The target is a DUF2524 family protein from Bacillaceae: MPLNHFEHVTEQLAQAKQAVERMQENQTGFAEAQQHVKIAEEALNELIHDPDLNSKTDQKEIQRASDLLRLIVETYQASN

The starting nanobody, numbered sequentially along its chain: DVQLVESGGGLVQAGGSLRLSCAASGFTVRDASMYWGRQAPGKGREWVSFIEDNEGWTAYASSVKGRFTISRDNAKNTLYLQMNNLKPEDTALYYCAKLGGGGYSSEYDSWGQGTQVTVSS

Backbone model:
């Protein structure tokens, strides 16, 4: 099934979270985790900065996604 | 509106334990991503541990992993940090914070005034 844009953002965040979790546990896969983090960041930034996409998305959900991205990025940086 | 009040700090000998509490008002802790940070004298602020809203994902700084545990009690609207096997280098002002959601930086976070933890050798 095709995902709407916000569902795409949440999917990329989940993949980045999983990649960072695996990286921390295994002490490996830093480049893979970095790639997933960048993809998730790009997806969320696209939604936030596109007025049509932003206006169609619950602002509380955008806030939660932004908070999750920040936690993912900080966890990646603390492990690297 | 948002208020965070830390408690549970104090003086403890190395190897001891403390449990910090962060009583929240003006928001529901279940619905917020939150973290504990600390600042030692003459040093910058360091994040310690965080907990994801609703889903409960937690992470820890490498310096405290295995010794500290973050948790929350949604019924009491309170965040906790259980600190075990404390070391002198854990001495710091500990504060809890709620992510502000206004971007990717901490500048929009809400945080309390902190509670002092002092670990003697």
């Amino acid at each position: 099934m095709p995902l709407n844009h916000f569902e795409h953002v949440t999917e990329q965040l989940a993949q980045a979270k999983q990649a960072v979790e695996r990286m921390q546990e295994n002490q490996t896969g830093f480049a893979e985790a970095q790639q997933h983090v960048k993809i998730a960041e790009e997806a969320l930034n696209e939604l936030i900065h596109d007025p049509d996409l932003n206006s169609k998305t619950d602002q509380k959900e955008i806030q939660r996604a932004s908070d999750l991205l920040r936690l993912i990025v900080e966890t990646y940086q603390a492990s690297n | 509106d948002v208020q965070l009040v830390e408690s549970g700090g104090g003086l403890v000998q190395a190897g001891g334990s403390l449990r910090l509490s962060c009583a929240a008002s003006g928001f529901t802790v279940r619905d917020a991503s939150m973290y504990w940070g600390r600042q030692a004298p003459g040093k910058g602020r360091e994040w310690v541990s965080f907990i994801e809203d609703n889903e409960g994902w937690t992470a820890y700084a490498s310096s405290v992993k295995g010794r500290f545990t973050i948790s929350r009690d949604n019924a009491k609207n309170t965040l906790y940090l259980q600190m075990n096997n404390l070391k002198p280098e854990d001495t710091a002002l500990y504060y809890c914070a709620k992510l502000g959601g206004g971007g990717y930086s901490s500048e929009y976070d809400s945080w309390g005034q902190g509670t002092q933890v002092t670990v003697s050798s």

Every structure and outcome here is computed rather than measured.

Problem: Is the nanobody mutant with E52S in CDR2 and L99K in CDR3 an improvement over the start?

Solution: No, it is a predicted step backward. Neither design docks convincingly, so contacts cannot tell us why. The start remains the baseline.

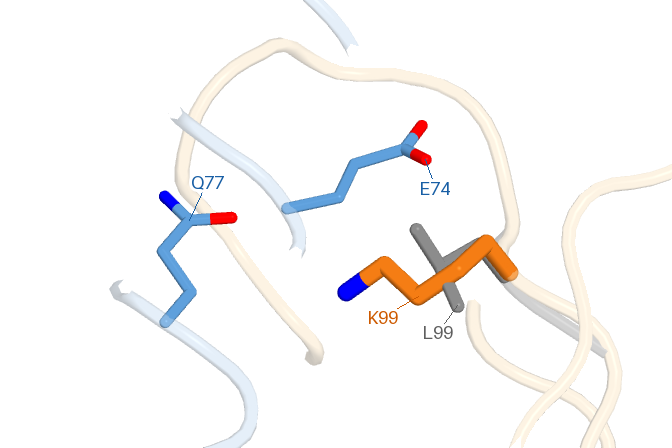
L99K near target Glu74 and Gln77, old binder overlaid on the new pose, with the old side chain gray, the new orange and target residues blue. The close-ups each come from a single predicted structure, whose polar contacts are dashed; only those that persist from model to model count as bonds in the text.

Problem: Is binding better after L99E and G101I in CDR3, or not?

Solution: Not better; it is predicted to be worse. Again there is no reliable placement to interpret, and both edits are dropped.

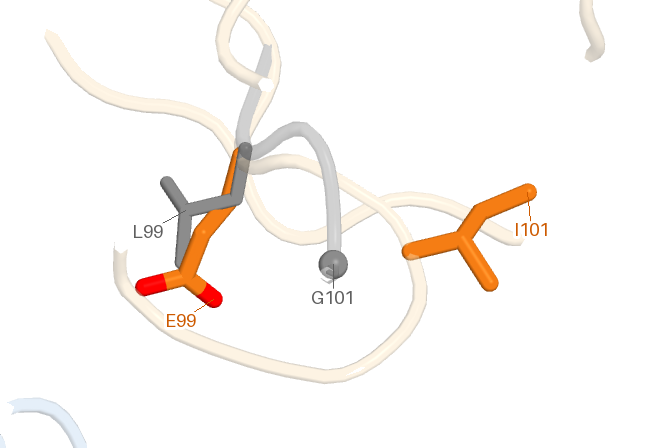
L99E and G101I, old binder overlaid on the new pose, with no target residue near enough to draw.

Problem: True or false: F50M in CDR2 with G103L in CDR3 weakens binding.

Solution: False, predicted binding strengthens. A defined pose emerges, with Met50 against target Leu71 and Glu74, and Leu103 against target Ser66. Flexible methionine may fit the helix better than a rigid ring, and leucine offers surface that glycine lacks, but we cannot divide the credit. This mutant becomes the baseline.

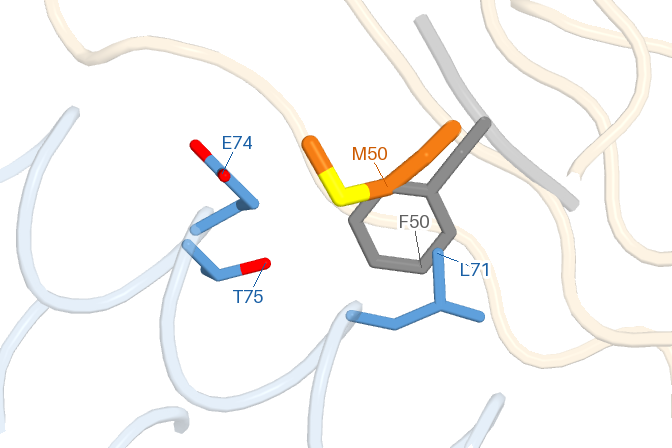
F50M with target Leu71, Glu74 and Thr75.

Problem: Are M50I and G101S together positive, negative or null for affinity?

Solution: Null, most likely, in the prediction. Ile50 keeps target Leu71 but loses Glu74, and Ser101 only grazes target Gln63, where glycine makes a backbone hydrogen bond. Other changes may compensate: binder Leu103 moves from target Ser66 to Ile48, and binder Tyr104 gains a backbone hydrogen bond to Ser66. The baseline stands.

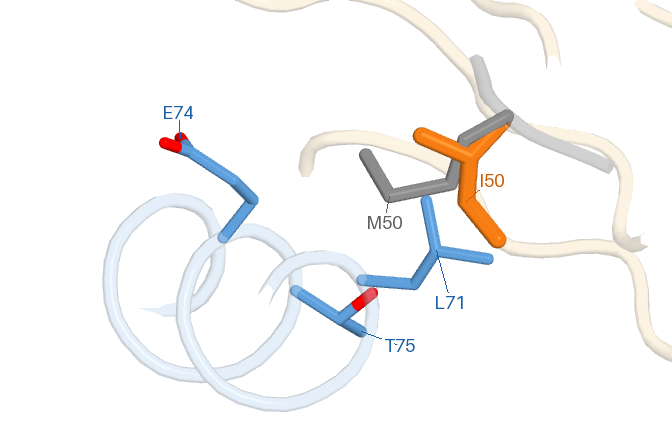
M50I with target Leu71, Glu74 and Thr75.

Problem: Would G101T alone hurt how the nanobody sticks?

Solution: No, no real effect is expected. Threonine also trades the backbone hydrogen bond to target Gln63 for a glancing touch, suggesting that this bond contributes little. Gly101 stays.

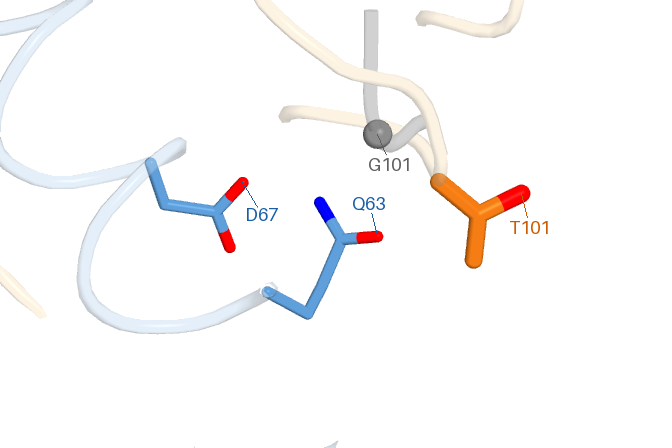
G101T with target Gln63 and Asp67.

Problem: Up, down or flat: how does E52V affect binding?

Solution: Up, by prediction. Glu52 forms a salt bridge with target Lys17 and lies against Leu68 and Leu71; Val52 rests on target Asp67 and Leu71. Binder Ser33 gains a hydrogen bond to Asp67 and binder Asp53 meets target Arg64, while binder Trp57 lets go of target Glu21 and Leu71. A compact, uncharged side chain plausibly suits a spot between a leucine and an acid, even at the price of a salt bridge. Val52 joins the baseline.

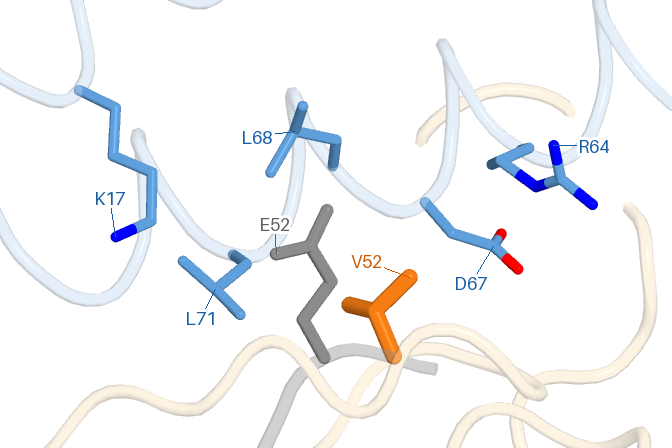
E52V with target Lys17, Arg64, Asp67, Leu68 and Leu71.

Problem: Is the mutant with W57D in CDR2 and L99P in CDR3 an improvement over the baseline?

Solution: Yes, a predicted improvement. Asp57 keeps tryptophan's contact with target Leu68 and adds Lys17, whose positive charge may welcome an acid. Pro99 only brushes target Asp67 and Arg70, where leucine sits snugly. Binder Met50 also reaches Asp67, and Leu103 replaces its neighbour Tyr104 on target Leu69. Either edit could be responsible, and both are carried forward.

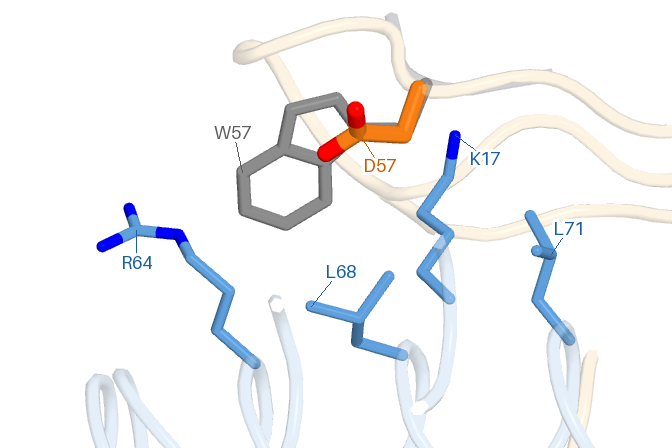
W57D with target Lys17, Arg64, Leu68 and Leu71.

Problem: Is binding better after V52K and T58E in CDR2, or not?

Solution: No, it is predicted to be far worse, and the mutant has no dependable pose. In the baseline, Val52 sits on target Asp67 and Leu71, while Thr58 skims target Lys17 and Leu71. A long, charged lysine may fit poorly in valine's place, though its effect is not isolated. Neither edit stays.

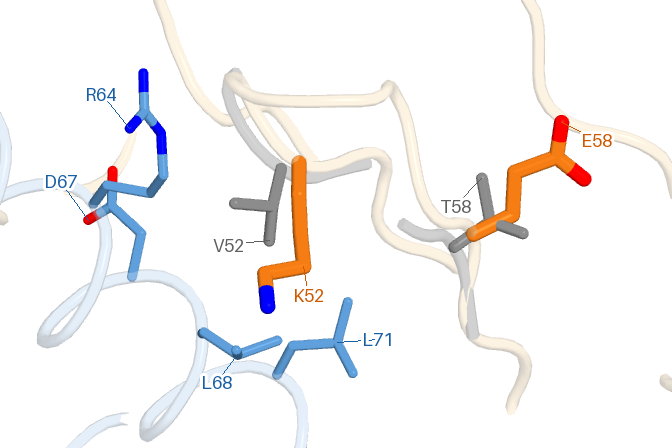
V52K and T58E overlaid on the earlier pose, with target Arg64, Asp67, Leu68 and Leu71.

Problem: True or false: G101R with S106G in CDR3 makes a weaker binder.

Solution: False; modelled binding barely shifts. Arg101 makes fuller contact with target Gln63 than glycine does, and Gly106 gives up serine's faint touch on target Arg70. Binder Met50 gains Arg70, while binder Tyr104 leaves target Glu41 for Ile48. These exchanges may cancel, and the baseline holds.

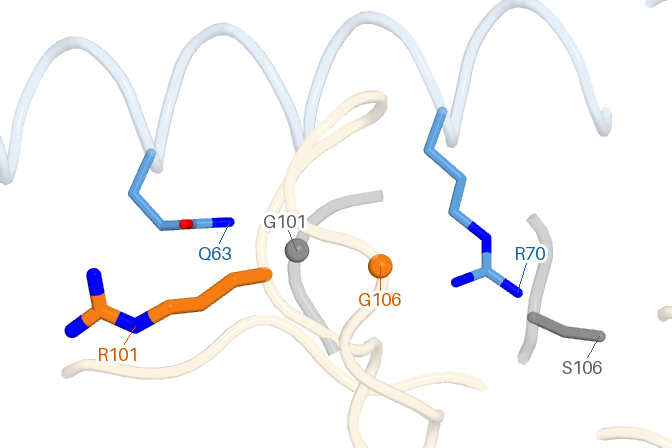
G101R and S106G with target Gln63 and Arg70.

Problem: How would you rate S105R with D109G in CDR3 for affinity: positive, negative or null?

Solution: Strongly negative, the prediction says. Gly109 loses aspartate's salt bridge to target Arg70, and Arg105 finds no lasting partner, whereas serine grazes that same arginine. Binder Ser62 also loses its backbone bond to target Ala78. Removing an acid and adding a base near Arg70 is a plausible cause, and new hydrogen bonds to target Gln24 and Gln63 do not rescue it. Both edits are discarded.

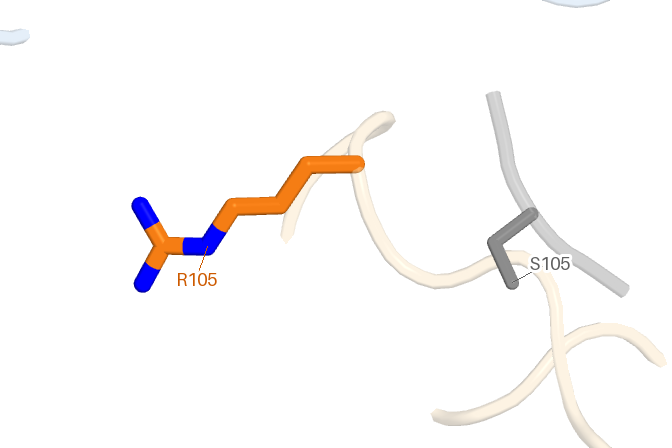
S105R, old binder overlaid on the new pose, with no target residue near enough to draw.

Problem: Would T58D hurt the nanobody's grip?

Solution: No, little change is predicted. Like threonine, Asp58 only skims target Lys17 and Leu71, now brushing Glu21 too. The position seems peripheral enough to tolerate an acid, hinting that lysine is the trouble in the V52K and T58E pair. Thr58 stays.

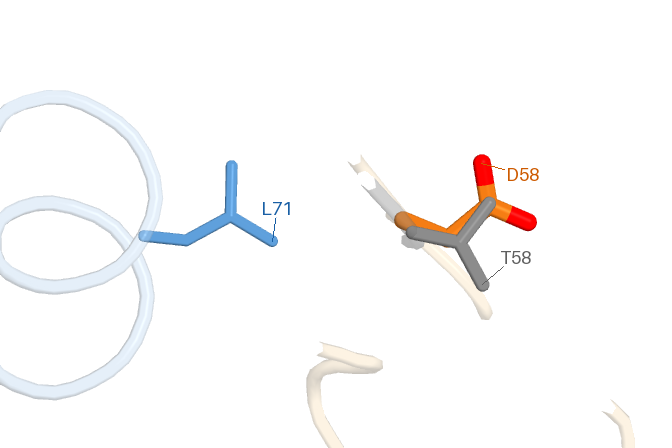
T58D with target Leu71.

Problem: Up, down or flat: where does binding go with V52F and D109E?

Solution: Far down, as computed, and the pose shifts. Phe52 lies on target Arg64 and Leu68 instead of Asp67 and Leu71. Glu109 loses the bridge to target Arg70 and sits near the like charge of Glu74. Binder Trp47 leaves target Glu74 and Ala78 for Lys17. Both edits preserve chemical character but add size, so either may spoil the fit. The baseline is unchanged.

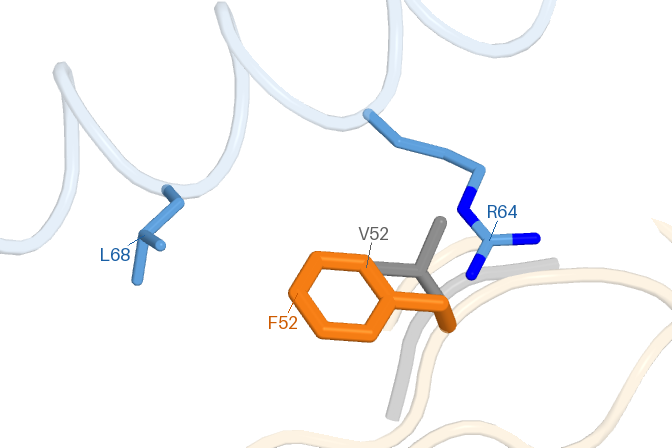
V52F with target Arg64 and Leu68, old binder overlaid on the new pose.

Problem: Is the G101L mutant an improvement over the baseline?

Solution: No, it is predicted to be on par. Leucine settles against target Gln63, which glycine now hardly reaches, but extra contact there seems to buy nothing. Gly101 remains.

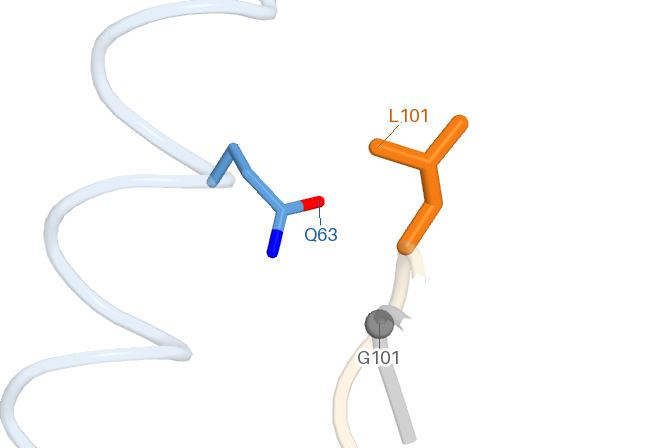
G101L with target Gln63.

Problem: Is binding better after S33P in CDR1 and Y104F in CDR3, or not?

Solution: No, it is expected to be much worse. Each edit removes a hydroxyl: Pro33 still touches target Asp67, and Phe104 still touches target Glu41 and Val73 while adding Leu69, but the hydrogen bonds to both acids vanish. So does binder Ser62's backbone bond to target Ala78. Since the G101R and S106G mutant loses the Glu41 bond without apparent cost, suspicion leans toward proline, without proof. Neither edit is kept.

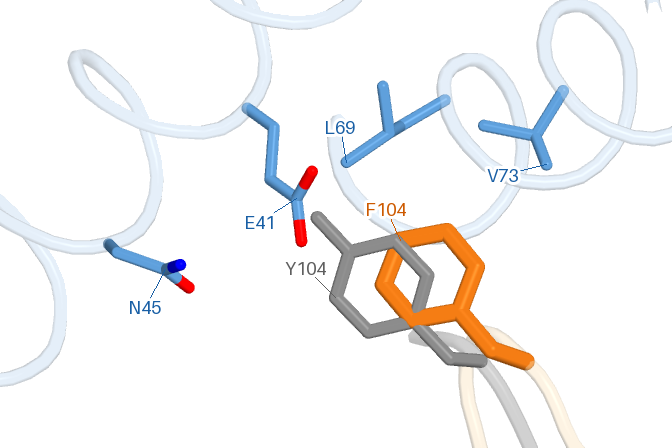
Y104F with target Glu41, Asn45, Leu69 and Val73.

Problem: True or false: M50W with D109E weakens binding.

Solution: True, predicted binding becomes far weaker, with no trustworthy pose to inspect. Tryptophan may be too bulky for Met50's place on target Asp67 and Leu71, or the longer glutamate may disturb Asp109's bridge to target Arg70. The baseline stands.

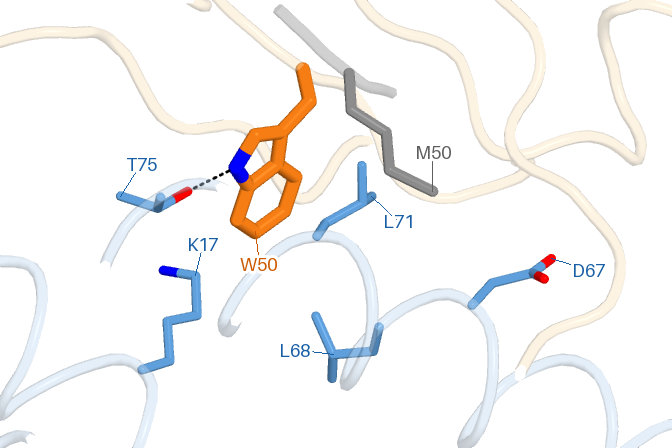
M50W with target Lys17, Asp67, Leu68, Leu71 and Thr75.

Problem: Do M50F and N54D in CDR2 rate as positive, negative or null for affinity?

Solution: Negative, by a wide predicted margin. Phe50 keeps target Leu71 but exchanges Asp67 for Arg70, and Asp54 loses asparagine's light touch on target Arg64. Binder Ala59 leaves target Thr75, and binder Ser62 loses its backbone bond to target Ala78. The ring may unsettle this stretch, though N54D could share the blame. Both are dropped.

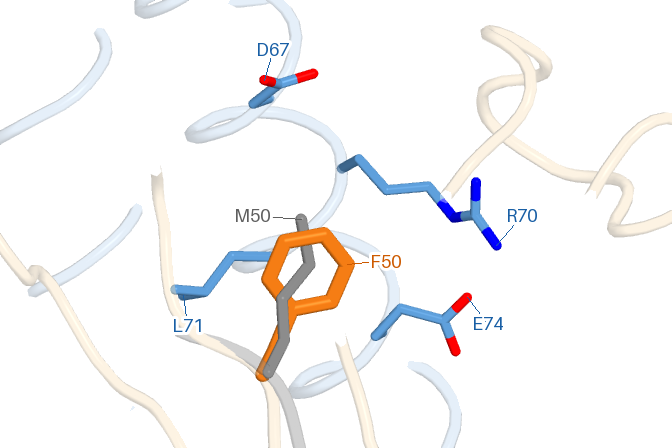
M50F with target Asp67, Arg70, Leu71 and Glu74.

The best design, predicted to bind far better than the start, carries F50M, E52V, W57D, L99P and G103L: DVQLVESGGGLVQAGGSLRLSCAASGFTVRDASMYWGRQAPGKGREWVSMIVDNEGDTAYASSVKGRFTISRDNAKNTLYLQMNNLKPEDTALYYCAKPGGGLYSSEYDSWGQGTQVTVSS

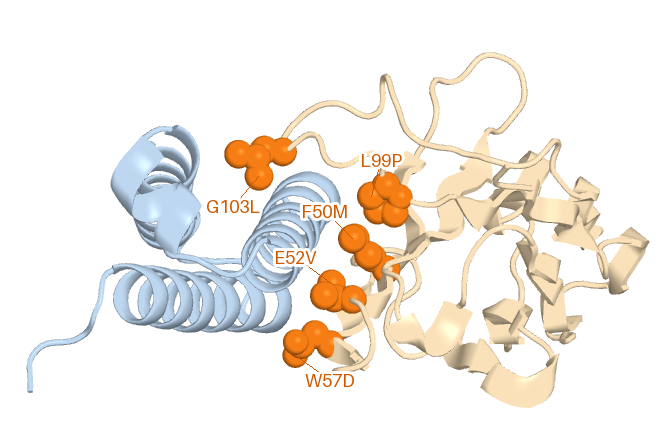
The final complex, target pale blue and binder pale orange, with side chains that differ from the start as orange spheres.

So what does this target want? In a moderately confident interface, the predictions favor modest nonpolar side chains, Met50 and Val52, against target Asp67 and Leu71. Around them they favor binder acids facing target bases: Asp53 and Glu55 at Arg64, Asp57 at Lys17, and Asp109 at Arg70. The hydroxyl-bearing Ser33 and Tyr104 bond to target Asp67 and Glu41, while binder Leu103 covers target Ser66 and Leu69.

The framework contributes too. Binder Trp47 lies across target Glu74, Thr75 and Ala78, binder Ser62 bonds to target Ala78 and Ser79, and binder Tyr60 and Lys65 bond to target Gln24.

Binder positions 58 and 101 tolerate the single edits tried, without predicted gain. The predictions argue against aromatic rings at 50, bulk or charge at 52, proline at 33 and replacing Asp109, although most of these warnings rest on paired edits.